Q: The target is the small ribosomal subunit protein bS20 from Thermodesulfobacteriota: MAYHKSALKRARQSKERRMRNMSSKSMAKTAVKAVVAAVEENKAPEAGEALKKAVSVLQKIAGKKVIHRKKASRKISRLTRRVNKLDSAKAAPAA

The starting design is an 85-residue minibinder: GDDDDEEEEEIKRAILREFAREIRISRRAIRALGGGNDREANRLFDQAEVVADALEDGFIDAEEGALYLARFKRRIARLFKKLNQ

Backbone model:
């Protein structure tokens, strides 16, 4: 079935919903990109601050059911482990 | 659309495989030079793994991932030269 007016209307409505969900996911991407950039520059304090923002955003969008809470928790855990590893190397230069 | 997503997903997987390969080979090579506890080497590996995780999770796209992969290769090559001096 090539084209029906009702199918085209439903596709438009589905696109609008996807765009709103993409906005929430875009905020998550922006926050995590800040973590990645700080880690890539070996800026441990900045990475820690960016991590706090990324965790807040991921938890918020999981609470809005934009992503599953288990996926959000896994992403948070992976980021936290990596940033803490960077902080630990900086925080214990004498050891 | 959907076709673009599948093409980018395939490119993403190729970049992820290359990240894993480069990290594995570079770690072995640095260990062979006696640099298994080298601070800069471990930092570069940790940075590469953060990028790979972010790419796998969809926080960065394949183009960004490729740029970070190229940067990792340059930094690790510079470290190899330093350790061989």
């Amino acid at each position: 079935m090539a084209y029906h007016k009702s199918a085209l209307k439903r596709a438009r409505q589905s696109k609008e919903r996807r765009m709103r969900n993409m906005s929430s996911k875009s905020m998550a991407k922006t926050a995590v990109k800040a973590v990645v950039a700080a880690v890539e520059e070996n800026k441990a304090p900045e990475a820690g601050e960016a991590l706090k923002k990324a965790v807040s955003v991921l938890q918020k969008i999981a609470g809005k059911k934009v992503i599953h809470r288990k996926k959000a928790s896994r992403k948070i855990s992976r980021l936290t482990r990596r940033v803490n590893k960077l902080d630990s190397a900086k925080a214990a230069p004498a050891a | 659309g959907d076709d673009d997503d599948e093409e980018e997903e395939e490119i993403k997987r190729a970049i992820l495989r290359e990240f894993a390969r480069e990290i594995r080979i570079s770690r072995r090579a640095i260990r062979a030079l006696g640099g298994g506890n080298d601070r800069e080497a471990n930092r570069l590996f940790d940075q590469a793994e953060v990028v790979a995780d972010a790419l796998e999770d969809g926080f960065i796209d394949a183009e960004e991932g490729a740029l970070y992969l190229a940067r990792f290769k340059r930094r690790i090559a510079r470290l190899f030269k330093k350790l061989n001096q």

How does it sit?

A: Its second helix lies along the target's helices, with acidic side chains facing the target's Lys75, Arg78, Arg82 and Lys85. The following loop and third helix help cover the target's Val32, Lys33, Val36 and Glu40. All structures and binding outcomes here are computed, and none has been measured.

Q: The first design combines Q47L and D57F. Binder Gln47 contacts the target's Val39 and Glu40, while Asp57 forms salt bridges with its Lys75 and Arg78. Is this predicted to improve on the start?

A: No, it is a large step backward, with no reliable pose. Replacing an acid with an aromatic ring amid positive charges may be costly, though either substitution could be responsible.

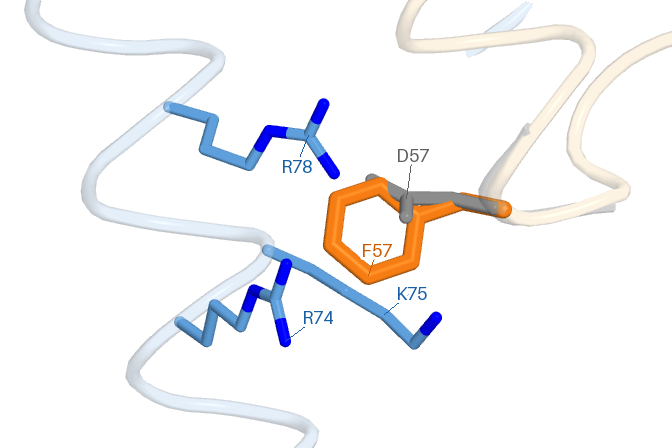
D57F, overlaid on the earlier pose near target Arg74, Lys75 and Arg78, with the old side chain gray, the new one orange and target residues blue. Each close-up shows one of several predicted models, with close polar atoms joined by dashes; only those that persist from model to model count as bonds in the text.

Q: Binder Arg39 hydrogen-bonds to the backbone of target Ala89. Is R39A likely to gain or lose affinity?

A: Likely neither. Alanine makes no lasting contact, so that bond seems dispensable. The start remains the working design.

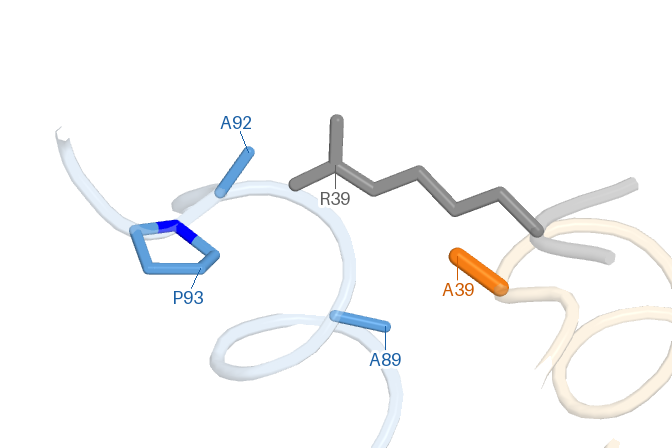
R39A near target Ala89, Ala92 and Pro93.

Q: Binder Asp46 pairs with target Lys85, and Val50 rests against the target's Val36, Val39 and Arg82. Do D46E and V50F together help predicted binding, or are they a liability?

A: They are a serious liability, leaving no convincing placement. Phenylalanine may be too bulky for the valine's space, but its effect cannot be separated from that of the longer acid.

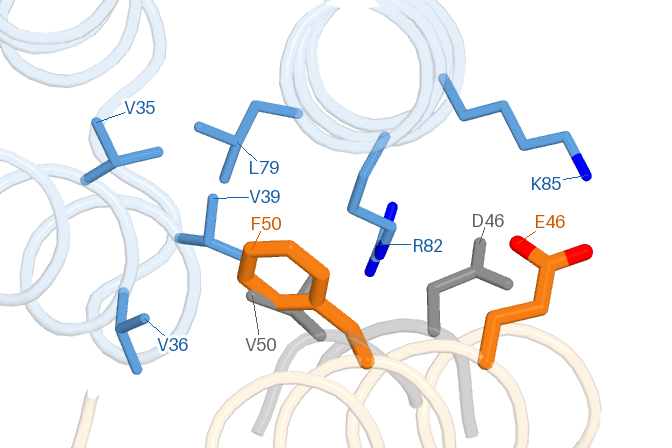
V50F and D46E beside target Val36, Val39, Arg82 and Lys85.

Q: Next come Q47V and F59D. Binder Gln47 hydrogen-bonds to the backbone of target Val39, and Phe59, in the loop, lies against the target's Val32, Leu58 and Lys75. Is predicted binding unchanged?

A: No, it goes up, and this becomes the working design. Val47 packs against the target's Val39, Glu40 and Leu86. Asp59 still touches Val32 and takes over the Lys75 salt bridge from binder Asp57. Both nonpolar packing and charge pairing could contribute.

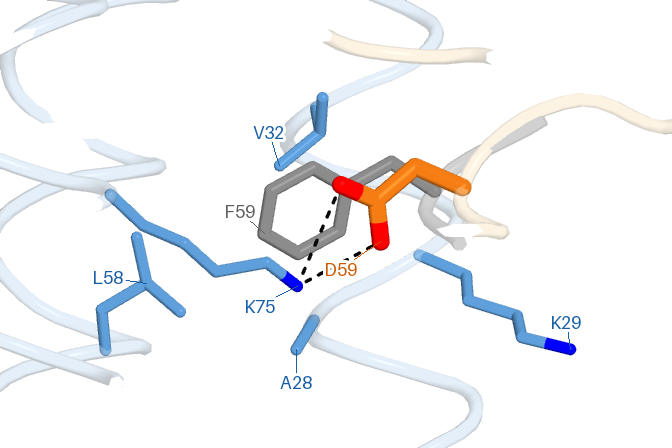
F59D near target Lys29, Val32, Leu58 and Lys75.

Q: Binder Arg43 now hydrogen-bonds to target Asn42 and the Val39 backbone and touches Leu86, while Val51 only grazes the target's Val36 and Glu40. Would R43H with V51A be a predicted improvement?

A: Yes, and both are carried forward. His43 hydrogen-bonds to the backbone of target Glu40 and lies against Glu40 and Asn42. Ala51 just brushes Val36, and binder Val50 regains contact with target Val39. Smaller side chains may let the helix settle better, though neither earns the credit alone.

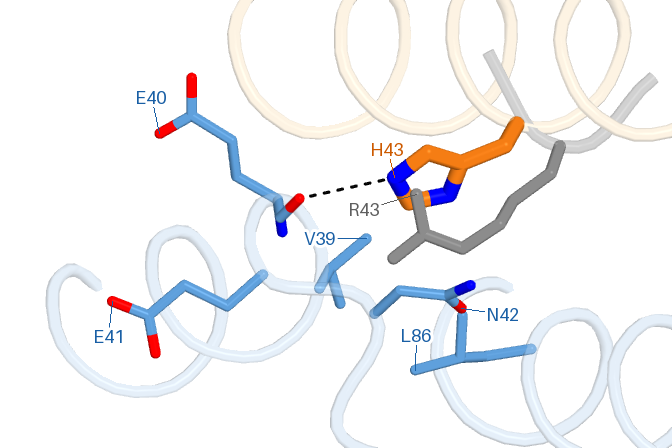
R43H among target Val39, Glu40, Asn42 and Leu86.

Q: Binder Ile60 leans on target Lys33, and binder Arg75 pairs with target Glu40. Is I60K with R75N likely to gain or lose affinity?

A: Likely to lose a great deal, and no dependable pose emerges. The pair puts a positive charge beside a target lysine and removes one from beside a glutamate, and either might hurt.

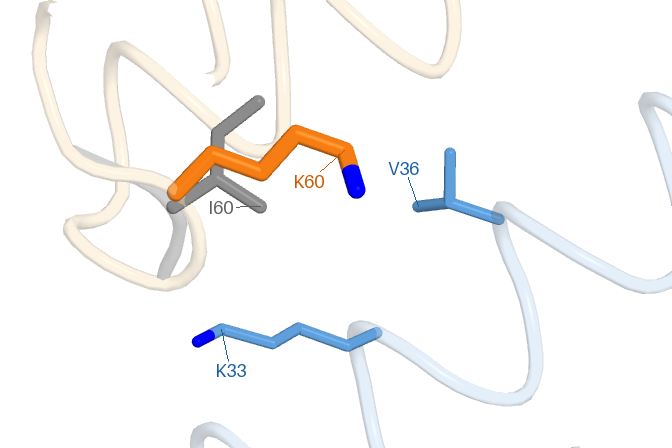
I60K, overlaid on the earlier pose near target Lys33 and Val36.

Q: Binder His43 holds the backbone of target Glu40, while Asp57 touches target Lys75 and pairs with Arg78. Is H43T with D57Q expected to help or harm?

A: To harm, badly, with the complex left uncertain. Threonine may not reach the backbone, and glutamine lacks the charge that suits this basic patch.

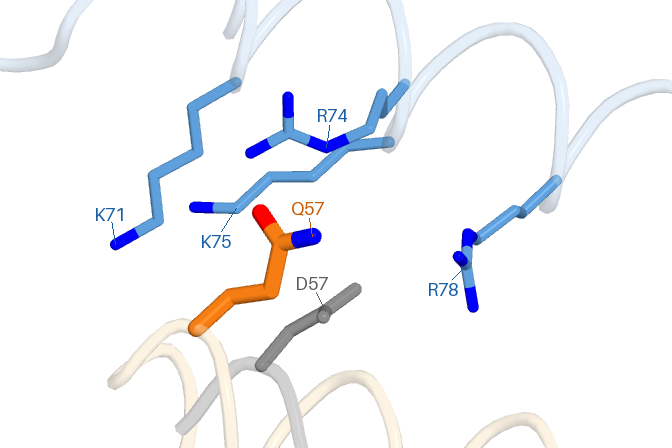
D57Q near target Lys71, Arg74, Lys75 and Arg78.

Q: Do V50A and R75K leave predicted binding unchanged? Binder Val50 contacts the target's Val36, Val39 and Arg82, and binder Arg75 pairs with Glu40.

A: Yes, essentially, so neither is kept. Binder Lys75 preserves the salt bridge, while Ala50 touches only Arg82. Binder Glu56 and Asp57 lose their pairing with target Arg78, but Asp46 gains one with Arg82, which may compensate.

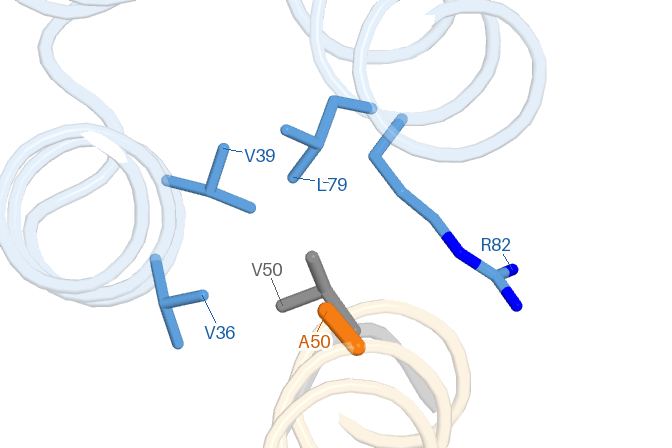
V50A facing target Val36, Val39, Leu79 and Arg82.

Q: Binder Val47 sits against the target's Val39 and Glu40. Is V47L predicted to beat the working design?

A: No, it is roughly equal, and valine stays. Leucine touches the same residues, so either aliphatic side chain appears to fit. That casts suspicion on D57F in the first design, although the rest of that binder differs.

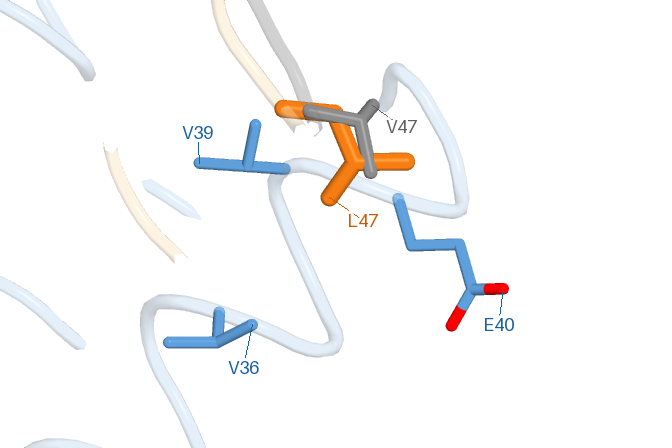
V47L beside target Val36, Val39 and Glu40.

Q: Binder Tyr68, on the third helix, covers the target's Val36 and Glu40. Which way is affinity likely to move with Y68M?

A: Down. Methionine keeps the Val36 contact but loses Glu40. The broad, rigid ring probably covers this surface better than a flexible chain.

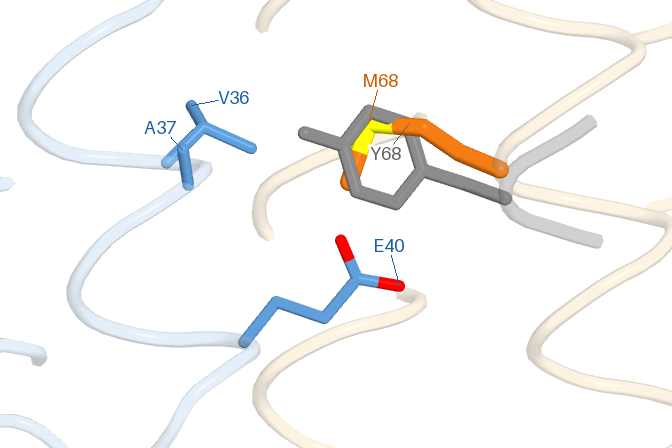
Y68M near target Val36, Ala37 and Glu40.

Q: Binder Arg39 now only skims the target's Ala89, Lys90 and Ala92, and Glu56 forms salt bridges with its Arg74 and Arg78. Are R39M and E56D a predicted benefit or a liability?

A: A liability. Met39 grazes Ala89 and Asp56 keeps the same salt bridges, so the contacts do not explain the loss.

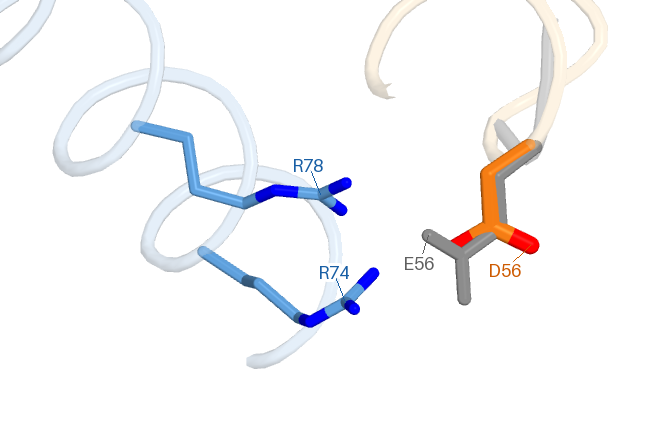
E56D facing target Arg74 and Arg78.

Q: Binder Asp53 pairs with the target's Arg78 and Arg82. Does D53E leave modelled binding as it is?

A: Yes, about the same, and it is not adopted. Glutamate keeps those partners, perhaps because the flexible arginines accommodate either length of acid.

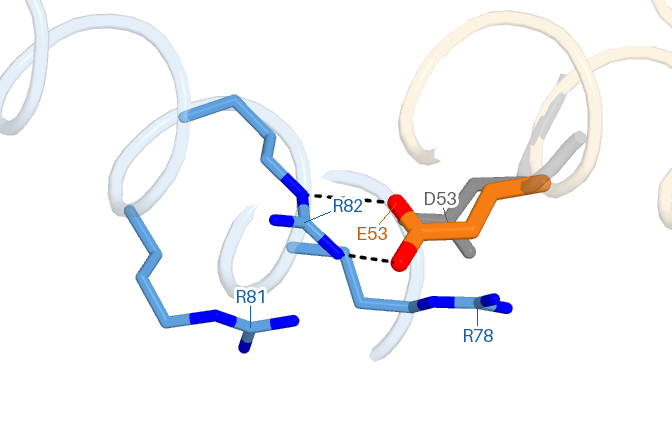
D53E near target Arg78, Arg81 and Arg82.

Q: Binder Ala51 makes only glancing contact with target Val36. Is A51R a predicted improvement?

A: No, it is far worse. Arginine packs against Val36 and gains a salt bridge with target Glu40, but binder Tyr68 loses contact with both, and Val50 loses target Val39. The long side chain seems to crowd out more valuable packing.

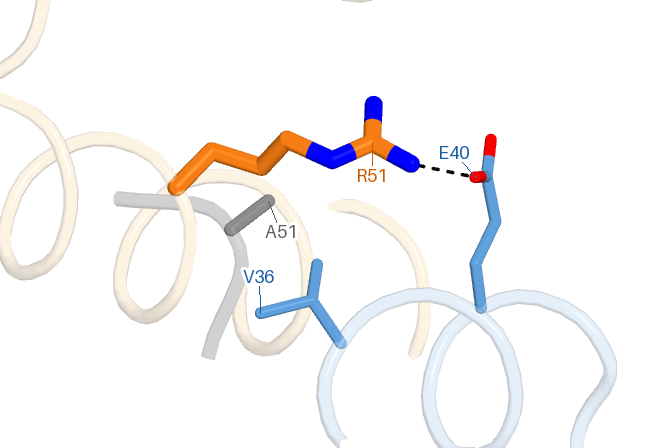
A51R beside target Val36 and Glu40.

Q: Binder Val50 nestles against the target's Val36, Val39 and Arg82, and binder Arg71 pairs with Glu40. Is V50Y with R71L likely to gain or lose affinity?

A: Likely to lose heavily, without a trustworthy pose. As with V50F, a ring at position 50 may not fit, though removing the salt bridge could also be the cause.

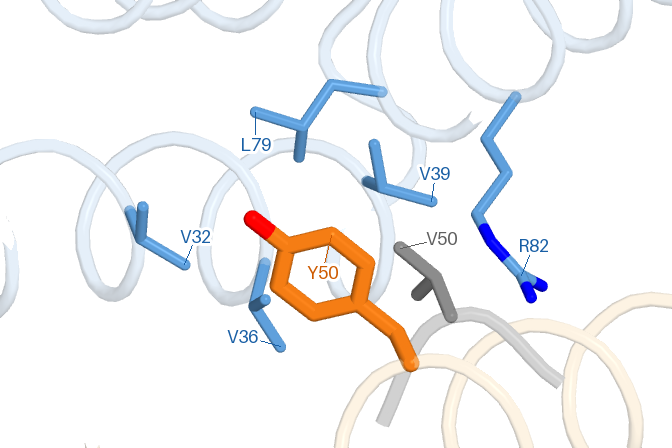
V50Y near target Val36, Val39, Leu79 and Arg82.

Q: Binder Asp46 touches target Lys85 and forms a salt bridge with it. Does D46I help or hinder predicted binding?

A: It helps, and joins the working design. Isoleucine packs against Lys85, plausibly along the hydrocarbon part of its side chain, which may be worth more than an exposed charge pair. Binder His43 also gains a hydrogen bond to the backbone of target Val39, while binder Arg75 lets go of Glu40.

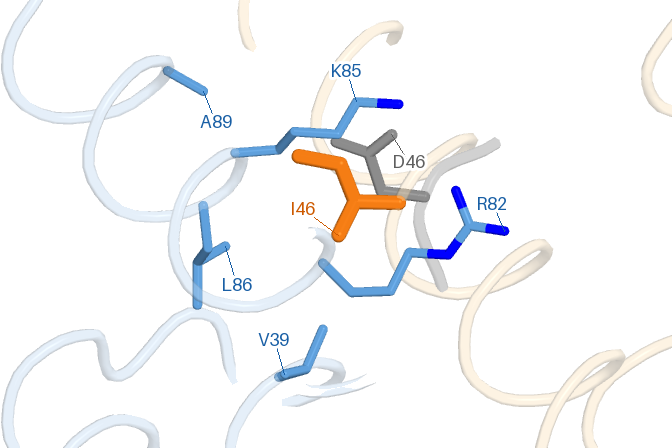
D46I among target Val39, Arg82, Lys85 and Leu86.

Q: Binder Ala51 lightly touches target Val36, while Asp59 contacts target Val32 and pairs with Lys75. Do A51E and D59N leave predicted binding unchanged?

A: No, it goes down. Glu51 sits near the like charge of target Glu40, and binder Tyr68 loses Val36. Asn59 touches the target's Lys29 and Val32 but gives up the salt bridge. Repulsion, crowding and lost attraction are all plausible causes.

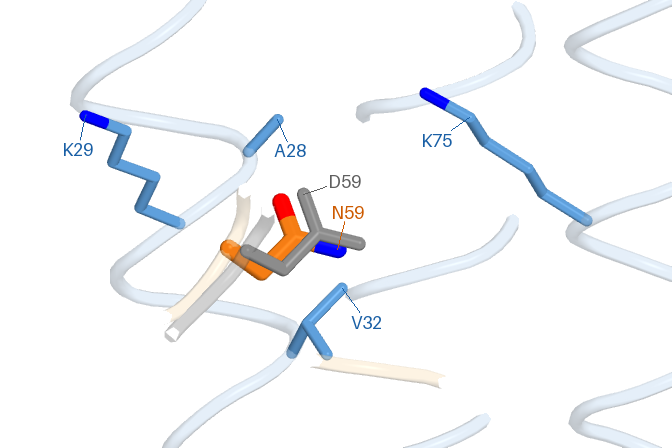
D59N near target Lys29, Val32 and Lys75.

Q: Binder Asp4 and Glu9, on the first helix, have no lasting target contact. Are D4A and E9R predicted to do better?

A: No, roughly equal, and they are left out. The new residues make no steady contact either, presumably being too distant to matter.

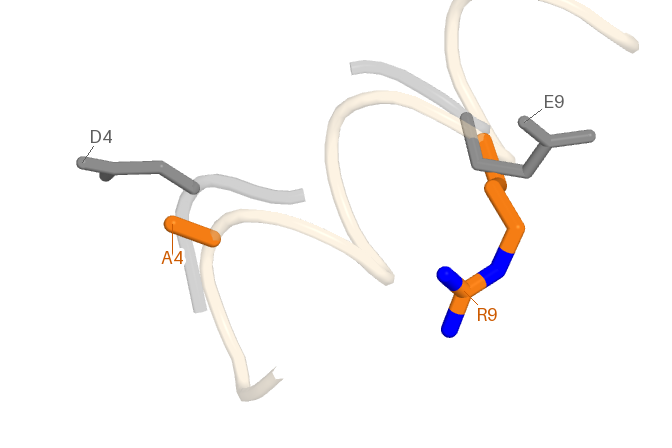
D4A and E9R, with no target residue close enough to draw.

Q: Binder Val50 still meets the target's Val36, Val39 and Arg82. Is V50A alone likely to gain or lose affinity?

A: Neither; affinity probably holds, and valine stays. Alanine keeps Val36 and Arg82 but loses Val39, so a smaller side chain seems acceptable here.

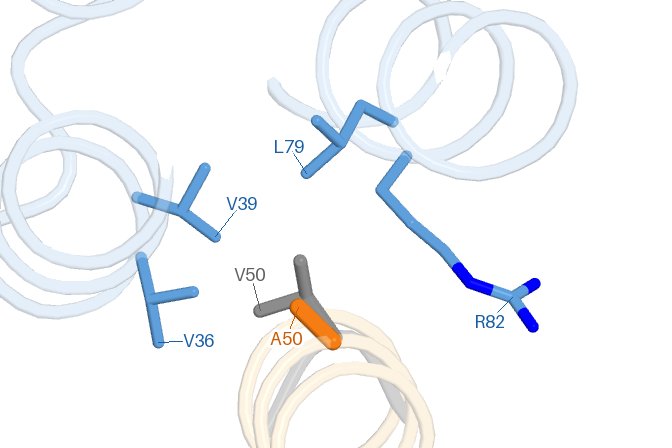
V50A near target Val36, Val39, Leu79 and Arg82.

Q: Which design comes out best?

A: The one carrying R43H, D46I, Q47V, V51A and F59D, predicted to bind far better than the start and with a confidently modelled interface: GDDDDEEEEEIKRAILREFAREIRISRRAIRALGGGNDREANHLFIVAEVAADALEDGDIDAEEGALYLARFKRRIARLFKKLNQ

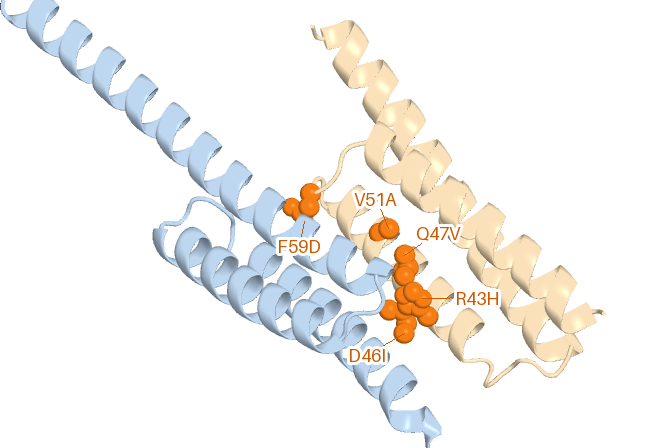
The final complex, with the target pale blue, the binder pale orange and side chains that differ from the start as orange spheres.

Q: What does this target want from a binder?

A: The predictions favor acids along its basic stretch: binder Glu49, Asp53, Glu56, Asp57 and Asp59 facing the target's Lys85, Arg82, Arg78, Arg74 and Lys75. Either acid serves at position 53. Binder Glu64 and Ile60 meet target Lys33, and binder Arg71 pairs with target Glu40.

They also favor closely fitting side chains around the target's Val36, Val39 and Glu40: valine or leucine at binder position 47, valine or alanine at 50, alanine at 51 and tyrosine at 68. Binder His43 supplies backbone hydrogen bonds, and isoleucine does better than aspartate at 46, against target Lys85.

The clearest things to avoid are arginine at binder position 51 and methionine at 68. Rings at 50, glutamate at 51, lysine at 60 and loss of the acid at 57 or 59 also look unfavorable, though each appears only alongside another substitution. A new salt bridge seems a poor trade when it disrupts the packing around it.